A nanobody against an XRE-family transcriptional regulator: a worked example in interface design

The surface covered here is a mixed one, built from pieces of helix and the loops beside them. Greasy side chains lie next to acidic ones, and a glycine-rich stretch offers little but its backbone. The target is a transcriptional regulator with an XRE-family helix-turn-helix domain, from Pseudochelatococcus contaminans; the sequence shown may be only part of the protein. The binder is a nanobody, a single antibody domain that reaches its target mainly through three loops, CDR1 to CDR3. Every structure below is modelled, and every verdict on binding is a prediction read from a modelled interface, not a measurement.

Target sequence: MITPTQSKMARAALDWSIRDLARQAAVGVSTVTRFENGQGEPIPATVQAIKLALEAEGIRFTEHGVEMPALGGNDE
Starting binder sequence: QVQLQESGGGLVQAGGSLRLSCAASGGTLSNYWMGWFRQAPGKEREFVAASSPSGSLTYYADSVRGRFTISRDNAKNTVYLEMNSLKPEDTAVYYCAARPPPPRNVRDPSVWDFWGQGTQVTVSS

The two are predicted to dock like this:
């Protein structure tokens, strides 16, 4: 599962608000807010939806952060 | 299965502008990476521009950066390529392409799953 910090880093890379992420992940704004603030127990399906929405935009999650694809993308 | 149809090509003088459109049917563009490629006679198809599903990220070939703009209107299920300061070397058939996320090497034509029929752009000197 991605962490709250990784979700915030990915949103910053995309210049997304919490509302933007909630819309793209098809989850509630309060759900994203609670997740990113570390509030309550994370629901795995919700965290996966957030992760998939961010990955669809080209975010790659690393062990310690996030990467955006380079201009022209090179995975070699 | 998404189907793509380009329009807006034509003949234009060097320094001129054109806007290409790519209308999609059979699928929703907000679910796809969208791209533009071009192919000049005797050359391989080359990358021009790409847009992430939300439109938040855009990528350009170096040869067109600053002159071309990819955009999308997900409500109209359409992607655009606005081409300014056109040069004779921009002459090519322009293709719209789509792929489901996540992205891979977007510059590589082989990673794109759906293609339009192409529209001719001719830039005279």
């Amino acid at each position: 599962m991605i962490t709250p910090t990784q979700s915030k880093m990915a949103r910053a890379a995309l210049d997304w608000s919490i509302r933007d992420l909630a819309r793209q992940a098809a989850v509630g704004v309060s759900t994203v807010t609670r997740f990113e603030n570390g509030q309550g127990e994370p629901i795995p399906a919700t965290v996966q939806a957030i992760k998939l929405a961010l990955e669809a935009e080209g975010i790659r999650f690393t062990e310690h952060g996030v990467e955006m694809p380079a201009l022209g993308g090179n995975d070699e | 299965q998404v189907q793509l149809q380009e329009s807006g090509g034509g003949l234009v003088q060097a320094g001129g502008s054109l806007r290409l459109s790519c209308a999609a049917s059979g699928g929703t563009l907000s679910n796809y990476w969208m791209g533009w490629f071009r192919q000049a006679p005797g050359k391989e198809r080359e990358f021009v521009a790409a847009s992430s599903p939300s439109g938040s990220l855009t990528y350009y070939a170096d040869s067109v950066r600053g002159r071309f703009t990819i955009s999308r209107d997900n409500a109209k299920n359409t992607v655009y390529l606005e081409m300014n300061s056109l040069k004779p070397e921009d002459t090519a058939v322009y293709y719209c392409a789509a792929r489901p996320p996540p992205p891979r090497n977007v510059r590589d034509p082989s990673v794109w799953d759906f293609w339009g029929q192409g529209t001719q752009v001719t830039v005279s000197s």

Residues are numbered sequentially along each chain, not by an antibody scheme. On the target, the nonpolar part of the site includes L14, W16, M68, P69 and L71; E55 and E57 bring negative charge, and G72 and G73 form the glycine stretch. In the starting binder, W33 of CDR1 lies against E57 and its side chain hydrogen-bonds to the backbone of A56. In CDR2, S52 and S54 hydrogen-bond to E57, S56 to W16, while L57 covers L14 and M68 and Y59 meets L71. From CDR3, P101, P103 and R107 touch A56, G58 and G72. This binder is the first reference; a design replaces it only when predicted to bind better.

1. S52F in CDR2 and P103A in CDR3, against the reference, for predicted binding: a large advantage to the reference, which stays. In the reference, S52 hydrogen-bonds to the target's E57 and P103 rests on G58. The model finds no dependable placement for the variant, so its new contacts cannot be read. Phenylalanine's side chain cannot hydrogen-bond to E57, which may contribute, but the two substitutions are not separated.

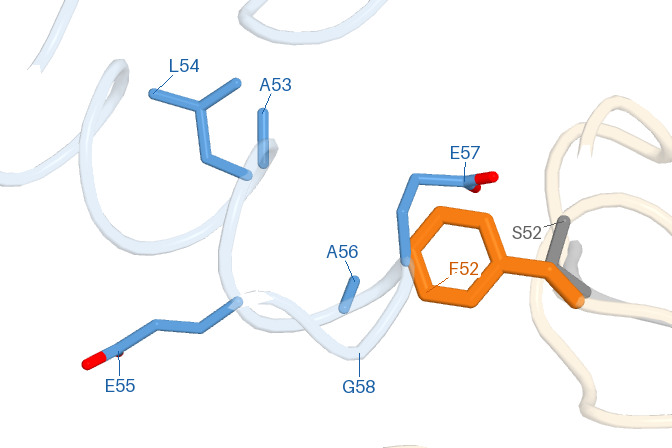
S52F, with the old side chain gray, the new one orange and the target's residues, including E57 and G58, blue; the variant is laid onto the earlier design's pose. In every panel, a dashed line is a polar contact in that particular model; a bond that most other predictions lack is treated as absent in the text.

2. The reference is changed by S56T and L57R, neighbors in CDR2. What follows for binding is a predicted enhancement, and both are carried forward. T56 keeps the hydrogen bond to the target's W16 and also touches L14. R57 still covers L14 and M68, as leucine did, and its side chain adds hydrogen bonds to the backbone of E57 and P69. Arginine probably suits this spot by being both long and polar, though the pair was tried together. In CDR3, N105 now reaches G72 and G73.

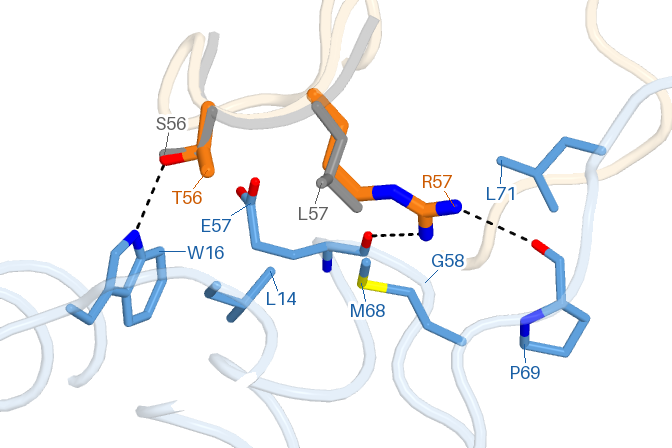
S56T and L57R beside the target's L14, W16, E57, M68 and P69.

3. Upon T56D, in CDR2, the complex with the target is predicted to form far less readily, and the reference is kept. T56 had touched L14 and hydrogen-bonded to W16; with aspartate, no trustworthy arrangement emerges. A likely reason is that a negative charge is poorly placed beside these largely nonpolar target residues.

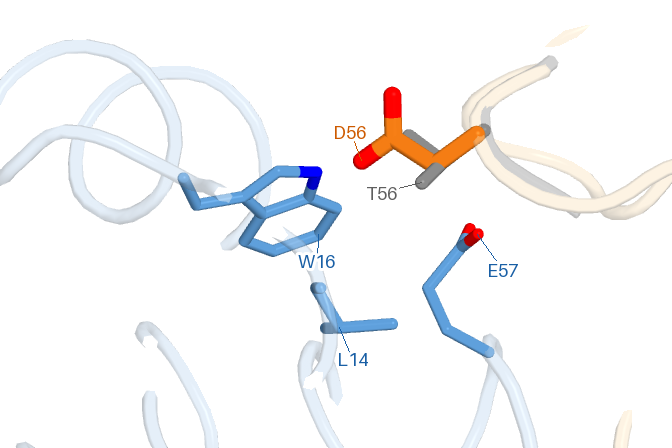
T56D near the target's L14, W16 and E57, with the variant laid onto the earlier design's pose.

4. W33Y in CDR1 and N105T in CDR3, against the reference, for predicted binding: a large advantage to the reference, which remains. W33 spans the target's E57 and L71 and hydrogen-bonds to the backbone of A56; N105 lies on G72 and G73 and hydrogen-bonds to the backbone of G73. The variant's pose is too uncertain to interpret. Both new side chains are smaller, which may cost contact, but which one matters more is unresolved.

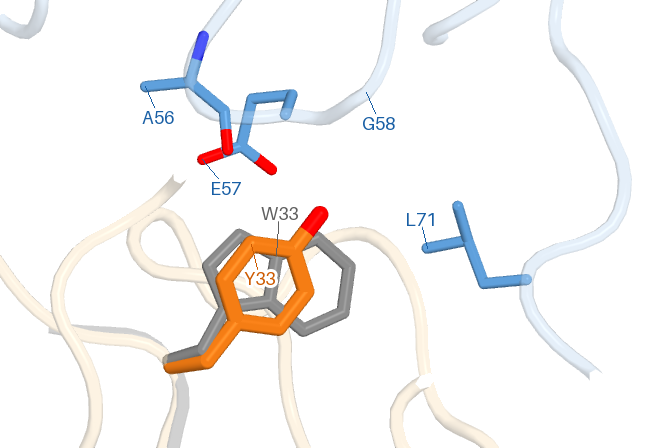
W33Y near the target's A56, E57, G58 and L71, with the variant laid onto the earlier design's pose.

5. The reference is changed by R57N, in CDR2. What follows for binding is a predicted impairment, so R57 is retained. The shorter N57 keeps a hydrogen bond to the backbone of the target's E57 but loses the one to P69, along with its cover over L14 and M68. The binder also shifts, and N105 gives up G72 and its hydrogen bond to G73. Asparagine is polar but probably too short to do all that arginine does.

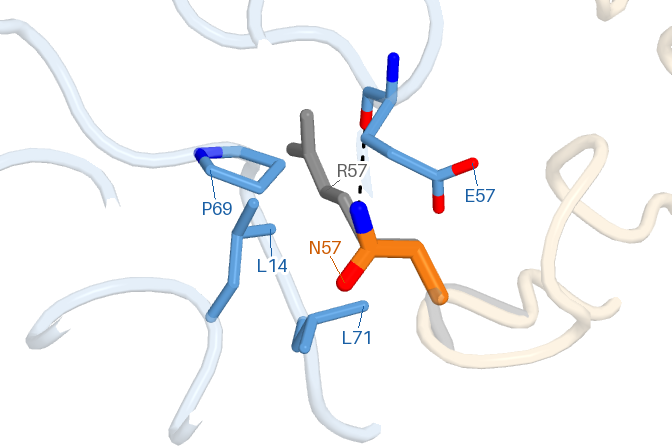
R57N near the target's L14, E57, P69 and L71, with the old binder laid onto the new pose.

6. Upon S54G and T56L, both in CDR2, the complex is predicted to form far less readily, and neither is adopted. S54 hydrogen-bonds to the target's E57 through both its backbone and its side chain, and touches Q24; T56 serves L14 and W16. No reliable pose is found for the variant. Glycine has no side chain to offer E57, and leucine cannot hydrogen-bond to W16, so either loss could contribute.

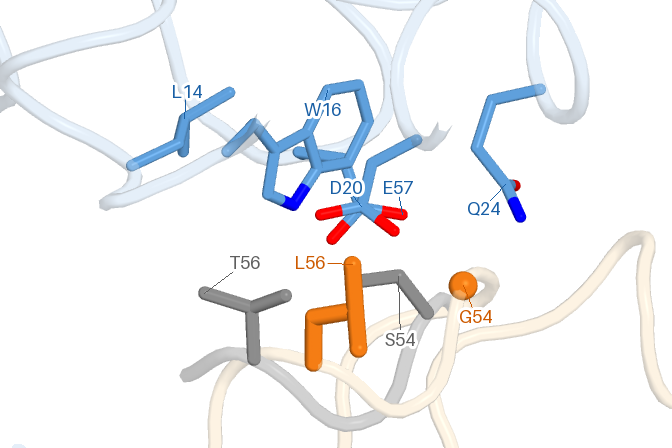
S54G and T56L near the target's L14, W16, Q24 and E57.

7. P102H and N105L, both in CDR3, against the reference, for predicted binding: a plain advantage to the reference, which stands. Position 102 has no lasting contact with the target before or after. L105 makes only marginal contact with L71, G72 and G73, and N105's hydrogen bond to the backbone of G73 is gone, as expected for a nonpolar side chain. Elsewhere W33 loses E57 and P103 loses G58, while P53 gains A56.

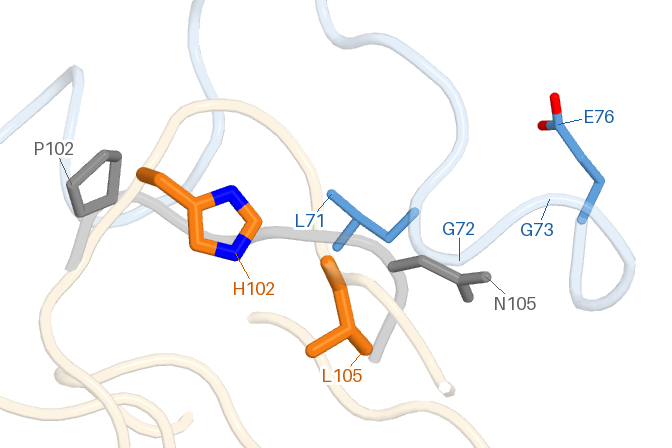
P102H and N105L near the target's L71, G72 and G73.

8. The reference is changed by Y59N, in CDR2. What follows for binding is a predicted enhancement, and N59 is carried forward. Like the tyrosine, it touches the target's L71. Around it, R57 now reaches L71 and P53 reaches A56, but N105 lets go of G72 and G73. The contacts explain the gain only in part; the smaller side chain may leave its neighbors more room at L71.

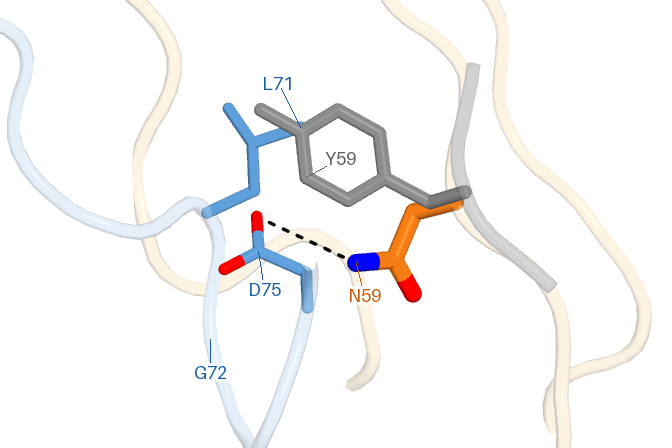
Y59N near the target's L71, G72 and D75.

9. Upon R104Y, in CDR3, the complex is predicted to form about as readily as before, and the reference is kept. Neither arginine nor tyrosine has a steady contact with the target here. That absence probably accounts for the small effect of so large a chemical change.

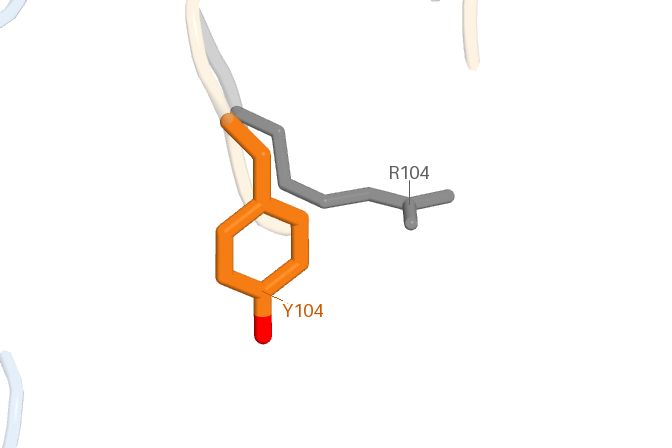
R104Y, with no target residue close enough to be drawn.

10. W33R in CDR1, against the reference, for predicted binding: a large advantage to the reference, so W33 stays. R33 keeps only a marginal touch on the target's L71, losing E57 and the hydrogen bond to the backbone of A56. CDR3 suffers too, as P103 and the backbone of V106 both lose L71. The positive charge does not secure E57, and the loss of a broad aromatic surface is the likelier cause.

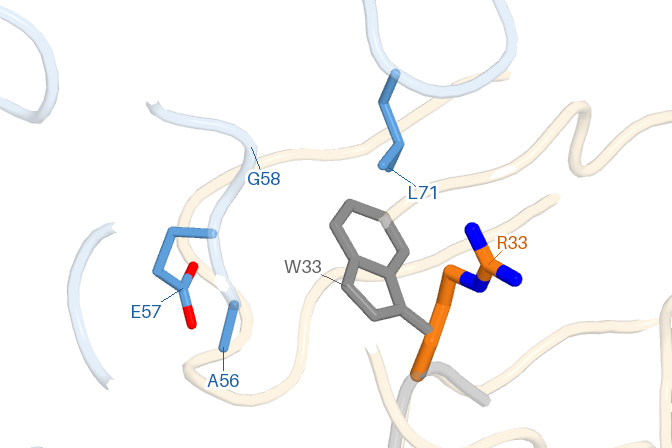
W33R near the target's A56, E57, G58 and L71.

11. The reference is changed by T56F in CDR2 and R107H in CDR3. What follows for binding is a predicted impairment, and neither is adopted. F56 lies against the target's W16 but gives up the hydrogen bond to it and the contact with L14. H107 still touches G72, as R107 did. The visible losses are thus at position 56, where phenylalanine cannot replace threonine's hydrogen bond, though a share for R107H cannot be excluded.

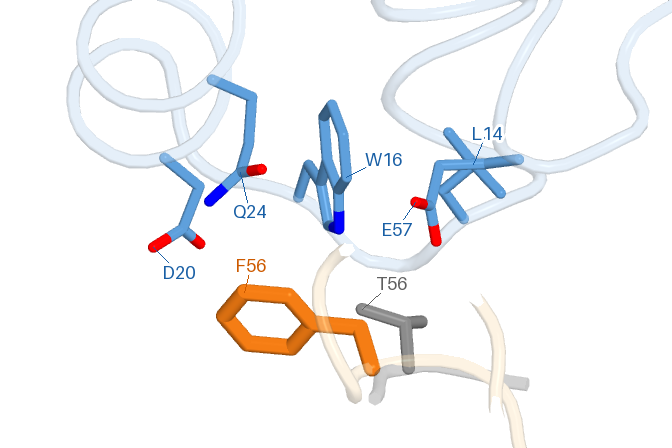
T56F near the target's L14, W16, Q24 and E57.

12. Upon R57D, in CDR2, the complex is predicted to form far less readily, and R57 is kept. It had covered the target's L14, M68 and L71 and hydrogen-bonded to the backbone of E57 and P69. The model gives no firm pose for the aspartate. Besides being short, aspartate puts a negative charge near acidic E57, a probable source of repulsion.

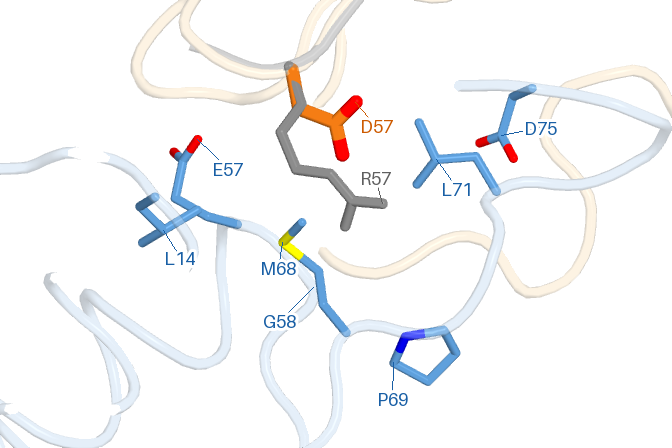
R57D near the target's L14, E57, M68, P69 and L71, with the variant laid onto the earlier design's pose.

13. P53I in CDR2 and P103L in CDR3, against the reference, for predicted binding: a large advantage to the reference, which keeps both prolines. P53 had rested on the target's A56, and P103 on G58 and L71. I53 only grazes A56 and E57, and L103 only grazes G72. The binder's R104 also ends up near the target's R60, where like charges probably repel. Greasy character alone evidently does not preserve these contacts, but the two changes are not separated.

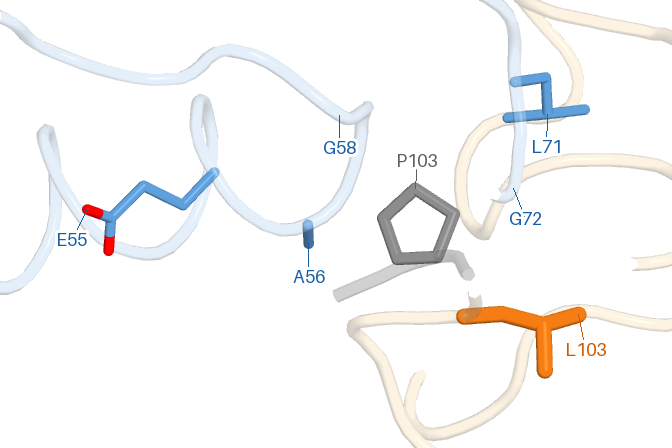
P103L near the target's A56, G58, L71 and G72.

14. The reference is changed by S54H and R57V, both in CDR2. What follows for binding is a large predicted impairment, and neither is carried forward. S54 had hydrogen-bonded to the target's E57 and touched W16 and Q24, while R57 held its nonpolar and backbone contacts. No settled pose is available to show what replaces them. Valine's side chain cannot form arginine's hydrogen bonds, a plausible part of the loss; histidine's share is unknown.

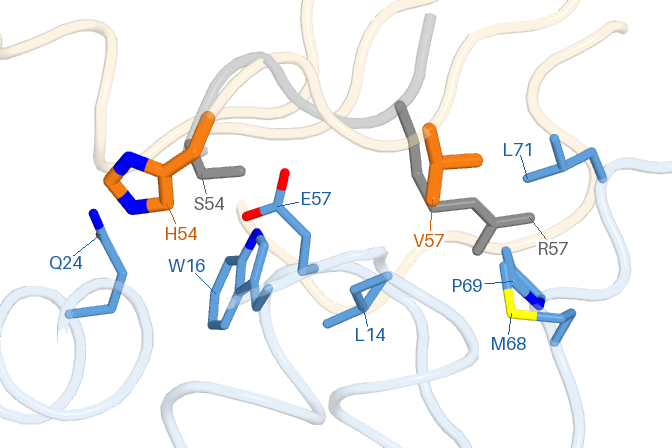
S54H and R57V near the target's W16, Q24, E57, M68 and P69.

15. Upon R104Q and V106I, both in CDR3, the complex is predicted to form more readily, and both are carried forward. Q104, like R104, has no steady contact with the target. I106 still lies against L71, although the backbone hydrogen bond between V106 and L71 is no longer seen. Isoleucine's slightly larger nonpolar side chain may suit L71, but the contacts do not clearly explain the gain or divide it between the two.

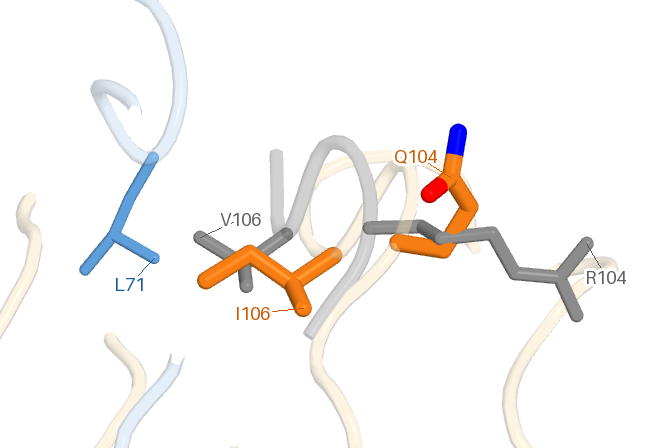
R104Q and V106I near the target's L71.

16. S52V and S54D, both in CDR2, against the reference, for predicted binding: a large advantage to the reference, which is unchanged. Both serines hydrogen-bond to the target's E57, and S54 also touches W16 and Q24. The variant has no pose clear enough to read. Valine's side chain cannot hydrogen-bond, and aspartate brings a negative charge toward an acidic residue; either could contribute.

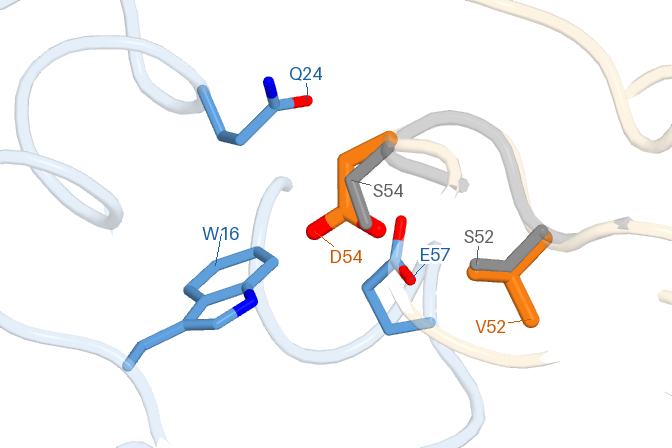
S52V and S54D near the target's W16, Q24 and E57, with the variant laid onto the earlier design's pose.

The overall best is therefore the design from paragraph 15, which carries S56T, L57R, Y59N, R104Q and V106I. It is predicted to bind far better than the starting binder, with a confidently modelled interface. In it, N59 also hydrogen-bonds to the backbone of G72.

Final binder sequence: QVQLQESGGGLVQAGGSLRLSCAASGGTLSNYWMGWFRQAPGKEREFVAASSPSGTRTNYADSVRGRFTISRDNAKNTVYLEMNSLKPEDTAVYYCAARPPPPQNIRDPSVWDFWGQGTQVTVSS

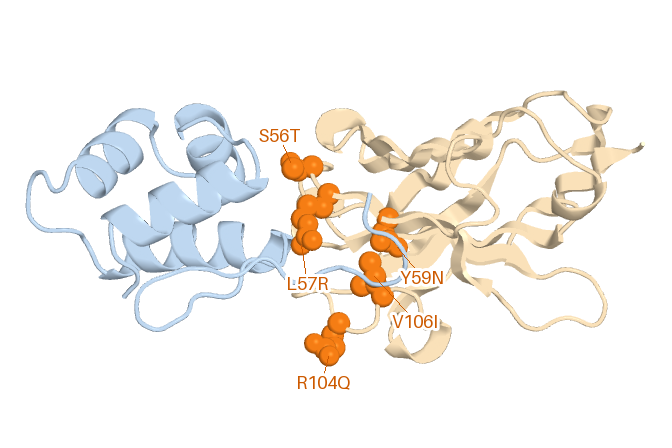
The whole final complex, with the target pale blue, the binder pale orange and the side chains that differ from the start shown as orange spheres.

What this target wants, as far as the predictions go, is a CDR2 that combines hydrogen bonds with nonpolar cover. Position 57 favors a long, positively charged side chain that lies over L14, M68 and L71 while bonding to the backbone of E57 and P69; asparagine falls short, and aspartate is far worse. Position 56 favors small, polar threonine, which serves both L14 and W16; aspartate should be avoided, and leucine and phenylalanine also fared poorly, though only alongside other changes. Serines at 52 and 54 appear to suit E57, but their replacements were always tested in pairs. At 59, asparagine is favored over tyrosine.

In CDR1, tryptophan at 33 is strongly favored: arginine alone is far worse, and tyrosine did badly in a pair. In CDR3, a nonpolar residue at 106 suits L71, and the prolines at 53 and 103 are best kept, though their separate worth is untested. Position 104 touches nothing steadily and seems tolerant. Above all, the predictions advise against negative charge facing E57 or the nonpolar patch at L14 and W16, and against trading a side chain that does two jobs for one that does only one.